The site on ribosomal-protein-alanine acetyltransferase from Shimia thalassica posed a mixed chemical problem. A binder had to accommodate arginine-rich helices with glutamate among them, while also covering neighboring strands and a loop where hydrophobic and acidic side chains mingled. All structures and binding effects described here were computed, not measured in a laboratory.

Target sequence: MIPAGVLQFAPSTEASAIELAELRALAMKPGLTRLGRYDDTRVRSRFLETFSPEHTTQVLDNGLLAAFFVLREQDDHLLLDHLYVHPDWQGQNIGRRVINHVIDQSSTKGLPVRLMALKESPANQFYQSCGFHKTGETAFDILYERPLP

Starting 72-residue minibinder: MSFADELIAASGKLTDSERHDMASFVGSVLSGYPPEERAARLFDAESKERLKALSEEDKQELLAFFEQFVDH

This is the structural model for those sequences.
């Protein structure tokens, strides 16, 4: 049974591209502005140039776009490439509910989940709280894996 | 012109997603991590070795320049 306010996970299409790019720009703007790296054009084109509707899932709350994520199956892991929550849904555990969905996929496929987060991002503490473990570090990113149970 | 200067100049001819991929490649290689497959298609093995051979000053110059293109 789906209670009132349960999130719906829906595929994206090419027609989704602009709305998803706008959500991403909104979600990233405060953090990138703080780091001095926000650019209106680049934040959109960087996403649109490689948008892959077949790997991108929209997260809907009563038909409204609350979040989206990109999940790619690799040979030995699932790659969570993007996860963005619309600012109007902050503080409602949308990110954790998406991660729980991804964990179900991980269990079904028998593959661990990997991702990376920008070093100074609050996302680092969030992913650690979801059972992701740091596996490494580049100049710009922290690398994470959540192993199979 | 140094190899660092060559990479910075070359980045000006790329798309925004390609600059992100170049930044990711530089950041991974200079930290001793394998670059992502997508980023690796932009560079050959010689470029990887030339990056590793850079002076510390040139490495820091590249990292400072490419940081602006990393956004995920």
């Amino acid at each position: 049974m789906i209670p009132a306010g349960v999130l719906q996970f829906a595929p994206s299409t090419e027609a989704s591209a602009i709305e998803l790019a706008e959500l991403r720009a909104l979600a990233m703007k405060p953090g990138l502005t703080r780091l001095g790296r926000y650019d209106d054009t680049r934040v959109r084109s960087r996403f649109l140039e490689t948008f892959s509707p077949e790997h991108t899932t929209q997260v809907l709350d009563n038909g409204l776009l609350a979040a989206f994520f990109v999940l790619r199956e690799q040979d030995d892991h699932l790659l969570l490439d993007h996860l963005y929550v619309h600012p109007d849904w902050q503080g409602q555990n949308i990110g954790r509910r998406v991660i729980n969905h991804v964990i179900d996929q991980s269990s079904t496929k028998g593959l661990p989940v990997r991702l990376m987060a920008l070093k100074e991002s609050p996302a680092n503490q969030f992913y650690q709280s979801c059972g992701f473990h740091k596996t490494g570090e580049t100049a710009f990113d922290i690398l994470y894996e959540r192993p199979l149970p | 012109m140094s190899f660092a200067d060559e990479l910075i100049a070359a980045s000006g001819k790329l798309t925004d997603s390609e600059r992100h991929d170049m930044a990711s490649f530089v950041g991974s290689v200079l930290s001793g991590y394998p670059p992502e497959e997508r980023a690796a298609r932009l560079f050959d093995a010689e470029s990887k070795e030339r990056l590793k051979a850079l002076s510390e000053e040139d490495k820091q110059e590249l990292l400072a320049f490419f940081e602006q293109f990393v956004d995920h």

Round 1 combined F69D and H72N, and the predicted binding call was a loss. Near the binder's C-terminus, F69 had rested against target R42, while H72 had touched target M116 and hydrogen-bonded to D141. The variant could not be placed reliably. Both substitutions removed a ring, which may have cost contact surface.

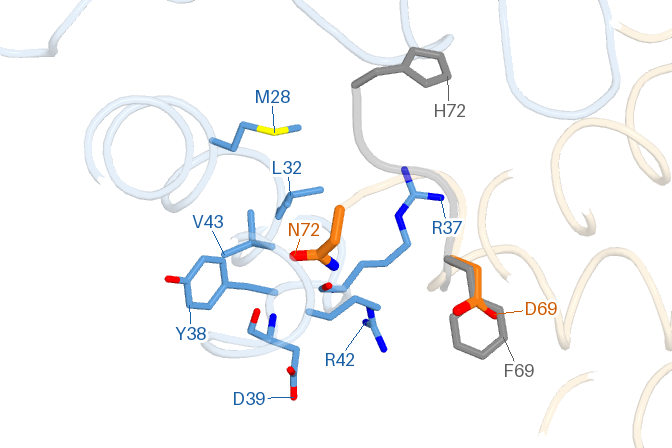
F69D and H72N overlaid on the earlier pose near target M28, L32, R37 and R42, with old side chains gray, new ones orange and target residues blue. In every panel, a dashed line is a polar contact in that particular model; the text counts only contacts that most of the models share.

In round 2, D71W was predicted to reduce affinity sharply compared with the incumbent. Binder D71, in the tail, had formed salt bridges with target R24 and R46 beside M28 and L32. Tryptophan gave no dependable pose, probably because a bulky neutral ring could not replace a carboxylate between arginines.

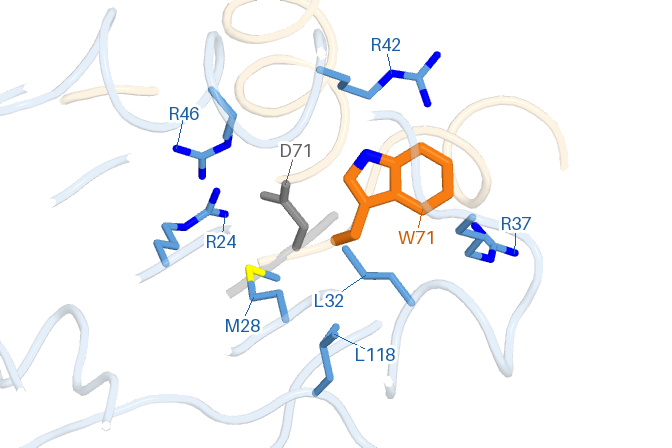
D71W with target R24, M28, L32 and R46.

With F66L and E67A in round 3, the binder was expected to bind more strongly, and this became the incumbent. In its fifth helix, position 66 only grazed target F140 before and after. A67 gave up the salt bridge to target R37 but kept the backbone hydrogen bond to it and the contact with F140. That salt bridge was evidently dispensable, though the contacts did not explain the gain.

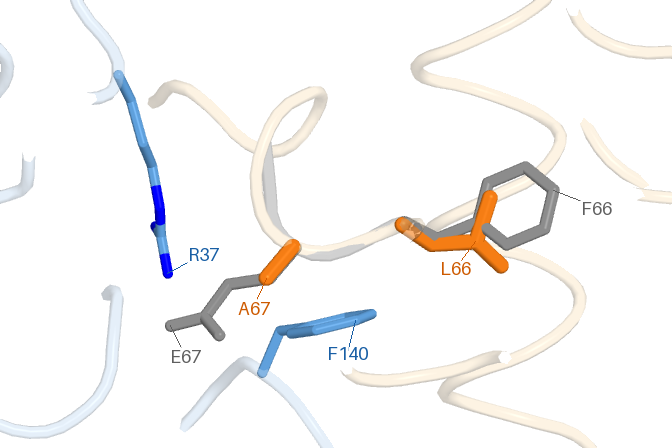
F66L and E67A with target R37 and F140.

Round 4 introduced D16Q and E36D, and the binder was modelled to bind far less readily. D16, opening the binder's second helix, had nestled against target R42, S45 and R46, hydrogen-bonding to S45 and, through the backbone, to E49. Binder loop residue E36 had only brushed target M116. No reliable pose emerged, and D16's richer contacts made it the likelier cause.

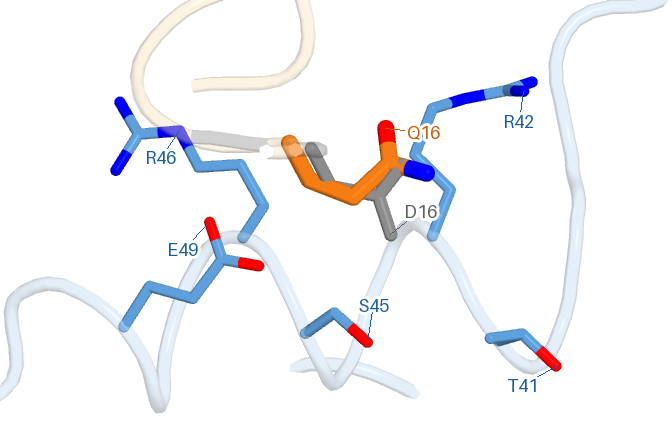
D16Q with target R42, S45, R46 and E49.

The predicted call for D16P in round 5 was a large loss, with no trustworthy placement. Proline has neither a carboxylate nor a backbone NH, so it probably could not sustain the hydrogen bonds to target S45 and E49.

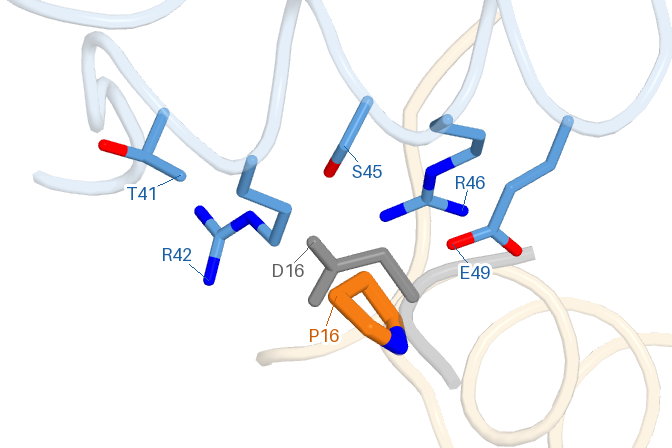
D16P with target R42, S45, R46 and E49.

Round 6's G27M and Y33I were predicted to reduce affinity greatly. Binder G27, in the second helix, had made a backbone-to-backbone hydrogen bond with target A139, and loop residue Y33 had lain across target G136, E137, T138 and L143. The variant's position was uncertain. Methionine may have obstructed the close backbone approach, isoleucine may have covered less surface, or both.

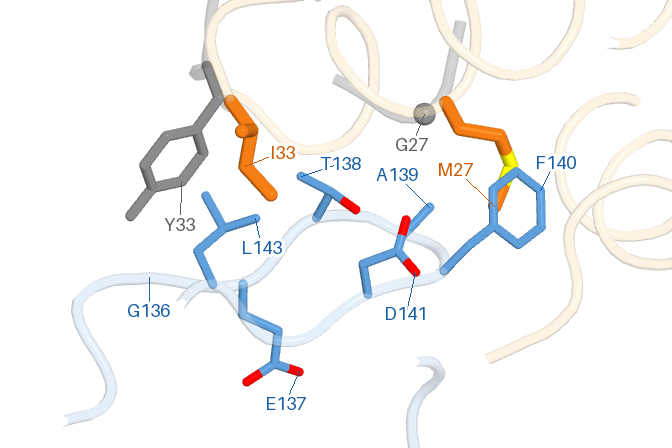
G27M and Y33I overlaid on the earlier pose, with target G136 through D141 and L143.

With S28A in round 7, the binder was expected to bind much less strongly, and no dependable pose was found. Binder S28, in the second helix, had made only glancing contact with target T138, too little to explain the result.

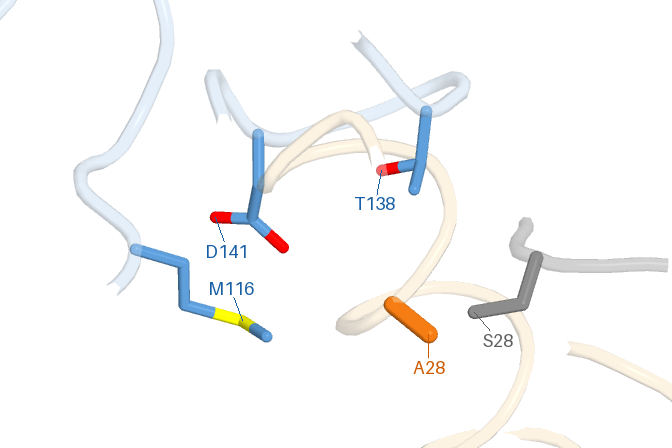
S28A overlaid on the earlier pose, with target M116, T138 and D141.

Round 8 paired D16E with E36H, and the binder was computed to bind far less readily. No convincing complex formed. Glutamate kept the charge of binder D16, but its extra length may have spoiled the fit against target S45 and R46. The change at position 36, on the fringe of target M116, could also have contributed.

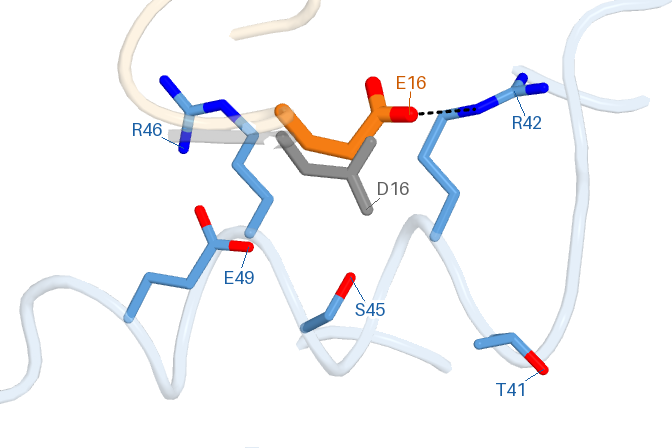
D16E with target R42, S45, R46 and E49.

For L63Y in round 9, the predicted call was a large loss. L63, in the binder's fifth helix, had sat against target A139 and F140. Tyrosine left the pose unresolved, suggesting that a larger ring with a polar tip fitted this hydrophobic contact poorly.

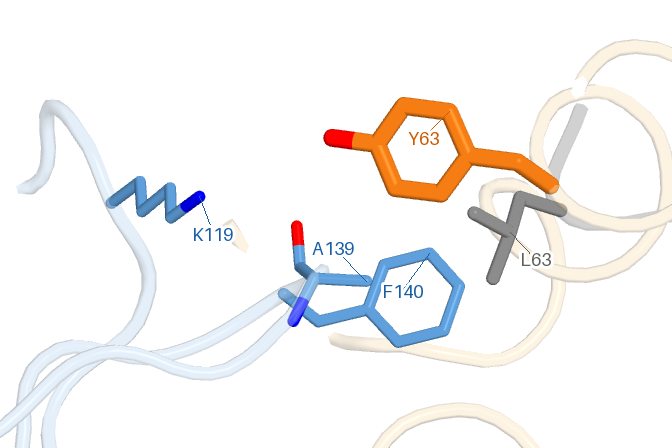
L63Y overlaid on the earlier pose, with target K119, A139 and F140.

T15N and D16E, in round 10, were predicted to reduce affinity steeply. Binder loop residue T15 had hydrogen-bonded to target E49, next to D16's contacts on the same target helix. The variant had no reliable placement. Glutamate at 16 was shared with round 8, which cast suspicion on it without isolating it.

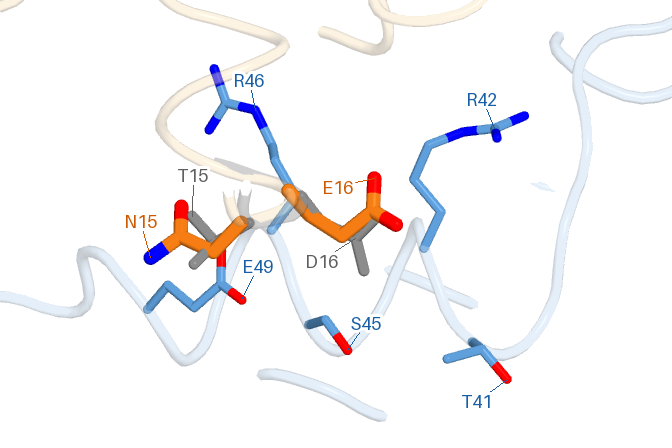
T15N and D16E with target R42, S45, R46 and E49.

With T15K in round 11, the binder was expected to bind more strongly, and the substitution was carried forward. Threonine's hydrogen bond to target E49 gave way to a lysine lying against that residue. A positive charge plausibly suited the glutamate, especially with binder D16 close by, although no salt bridge appeared.

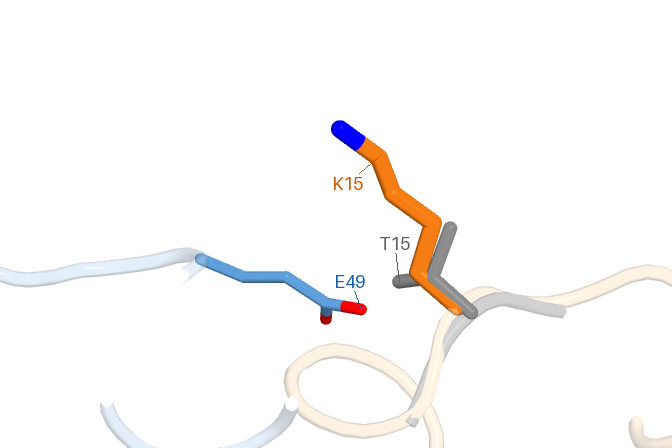
T15K with target E49.

Round 12 applied D16P to the new incumbent, and the binder was modelled to bind far less readily. Again no credible pose emerged, so binder K15 apparently could not make up for the aspartate's bonds to target S45 and E49.

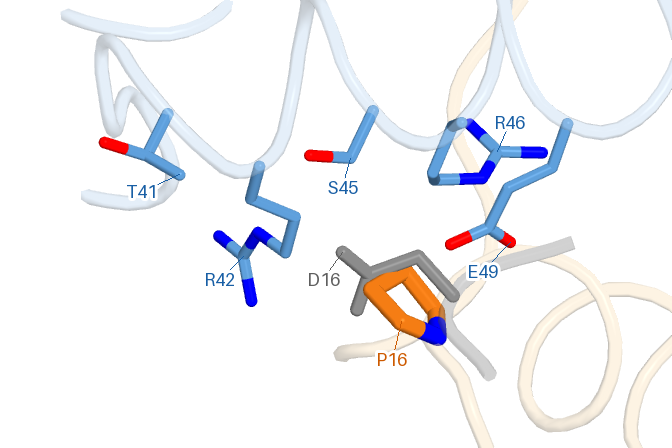
D16P with target R42, S45, R46 and E49.

The predicted call for S28A with A45E in round 13 was a gain, and the pair entered the incumbent. Binder position 28 still only skimmed target T138, and position 45, in the binder's fourth helix, had no lasting target contact either way. Elsewhere, binder V70 gained a backbone hydrogen bond to target R37, and Y33 regained contact with T138. Since S28A alone had fared badly before T15K was present, its effect seemed to depend on context, and neither substitution could be credited separately.

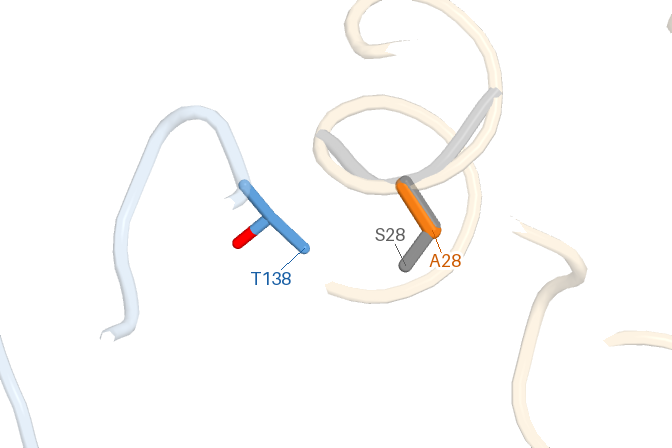
S28A with target T138.

In round 14, Y33Q was predicted to reduce affinity. Glutamine still reached target T138 and L143 but no longer covered G136 and E137, suggesting that the broad, flat ring suited this strand. The binder's tail also shifted, with V70 losing its bond to target R37 and D71 trading contact with target L32 for M28.

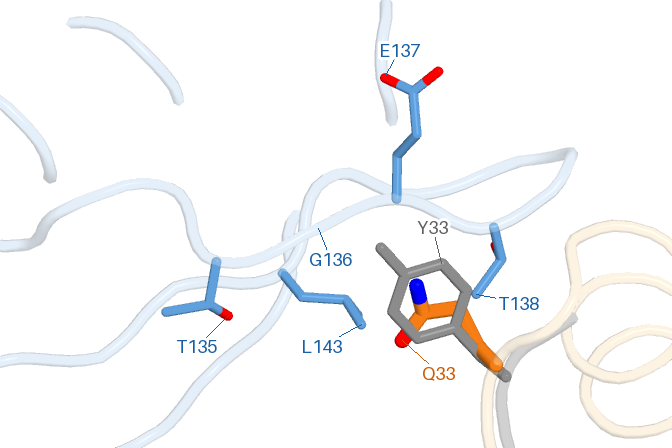
Y33Q with target G136, E137, T138 and L143.

With A40S and Q60E in round 15, the binder was expected to bind about as strongly, and the incumbent stayed. Neither position, in the binder's third and fifth helices, touched the target consistently before or after. Binder V70's backbone bond to target R37 disappeared at no evident cost.

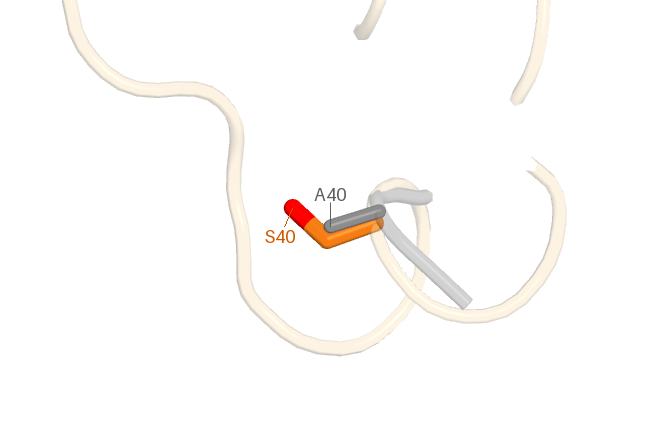
A40S, with no target residue close enough to draw.

Round 16 introduced D16P once more, and the binder was computed to bind far less readily. This time a pose was obtained: proline still touched target R42, S45 and R46, but the hydrogen bonds to S45 and E49 were gone. Farther away, binder A67 lost target F140, F69 lost R42, and D71 lost its backbone bond to R24 while gaining contact with M28. Filling the space at position 16 was apparently not enough.

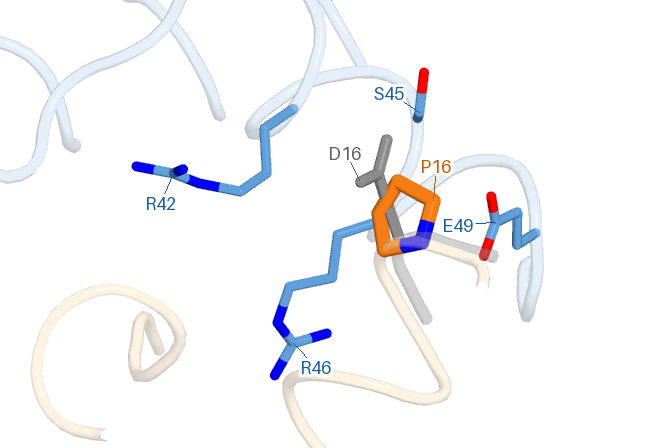
D16P with target R42, S45, R46 and E49.

The best design was the round 13 incumbent, carrying T15K, S28A, A45E, F66L and E67A. It was predicted to bind far better than the start, with a confidently modelled interface.

Final sequence: MSFADELIAASGKLKDSERHDMASFVGAVLSGYPPEERAARLFDEESKERLKALSEEDKQELLAFLAQFVDH

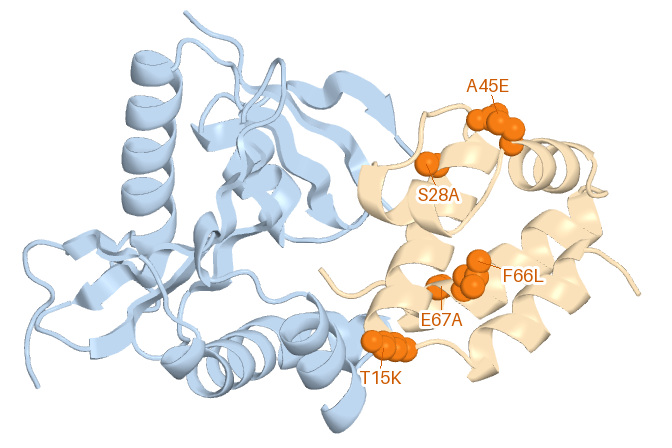
The whole final complex, with the target pale blue, the binder pale orange and side chains that differ from the start as orange spheres.

The predictions favored aspartate at binder position 71, between target R24 and R46, and at position 16, hydrogen-bonded to target S45 and E49. Lysine at 15 suited target E49, while binder S17 and H20 kept hydrogen bonds to E49 and R46 respectively. On the target's strands and loop, the predictions favored tyrosine at binder 33 across G136 to T138 and leucine at 63 against A139 and F140. Binder G27, F69 and H72 also looked worth keeping, though they were changed only in paired substitutions, whereas position 67 needed no salt bridge to target R37. The clearest things to avoid were proline at 16, tryptophan at 71, tyrosine at 63 and glutamine at 33, and longer side chains at 16 were suspect too.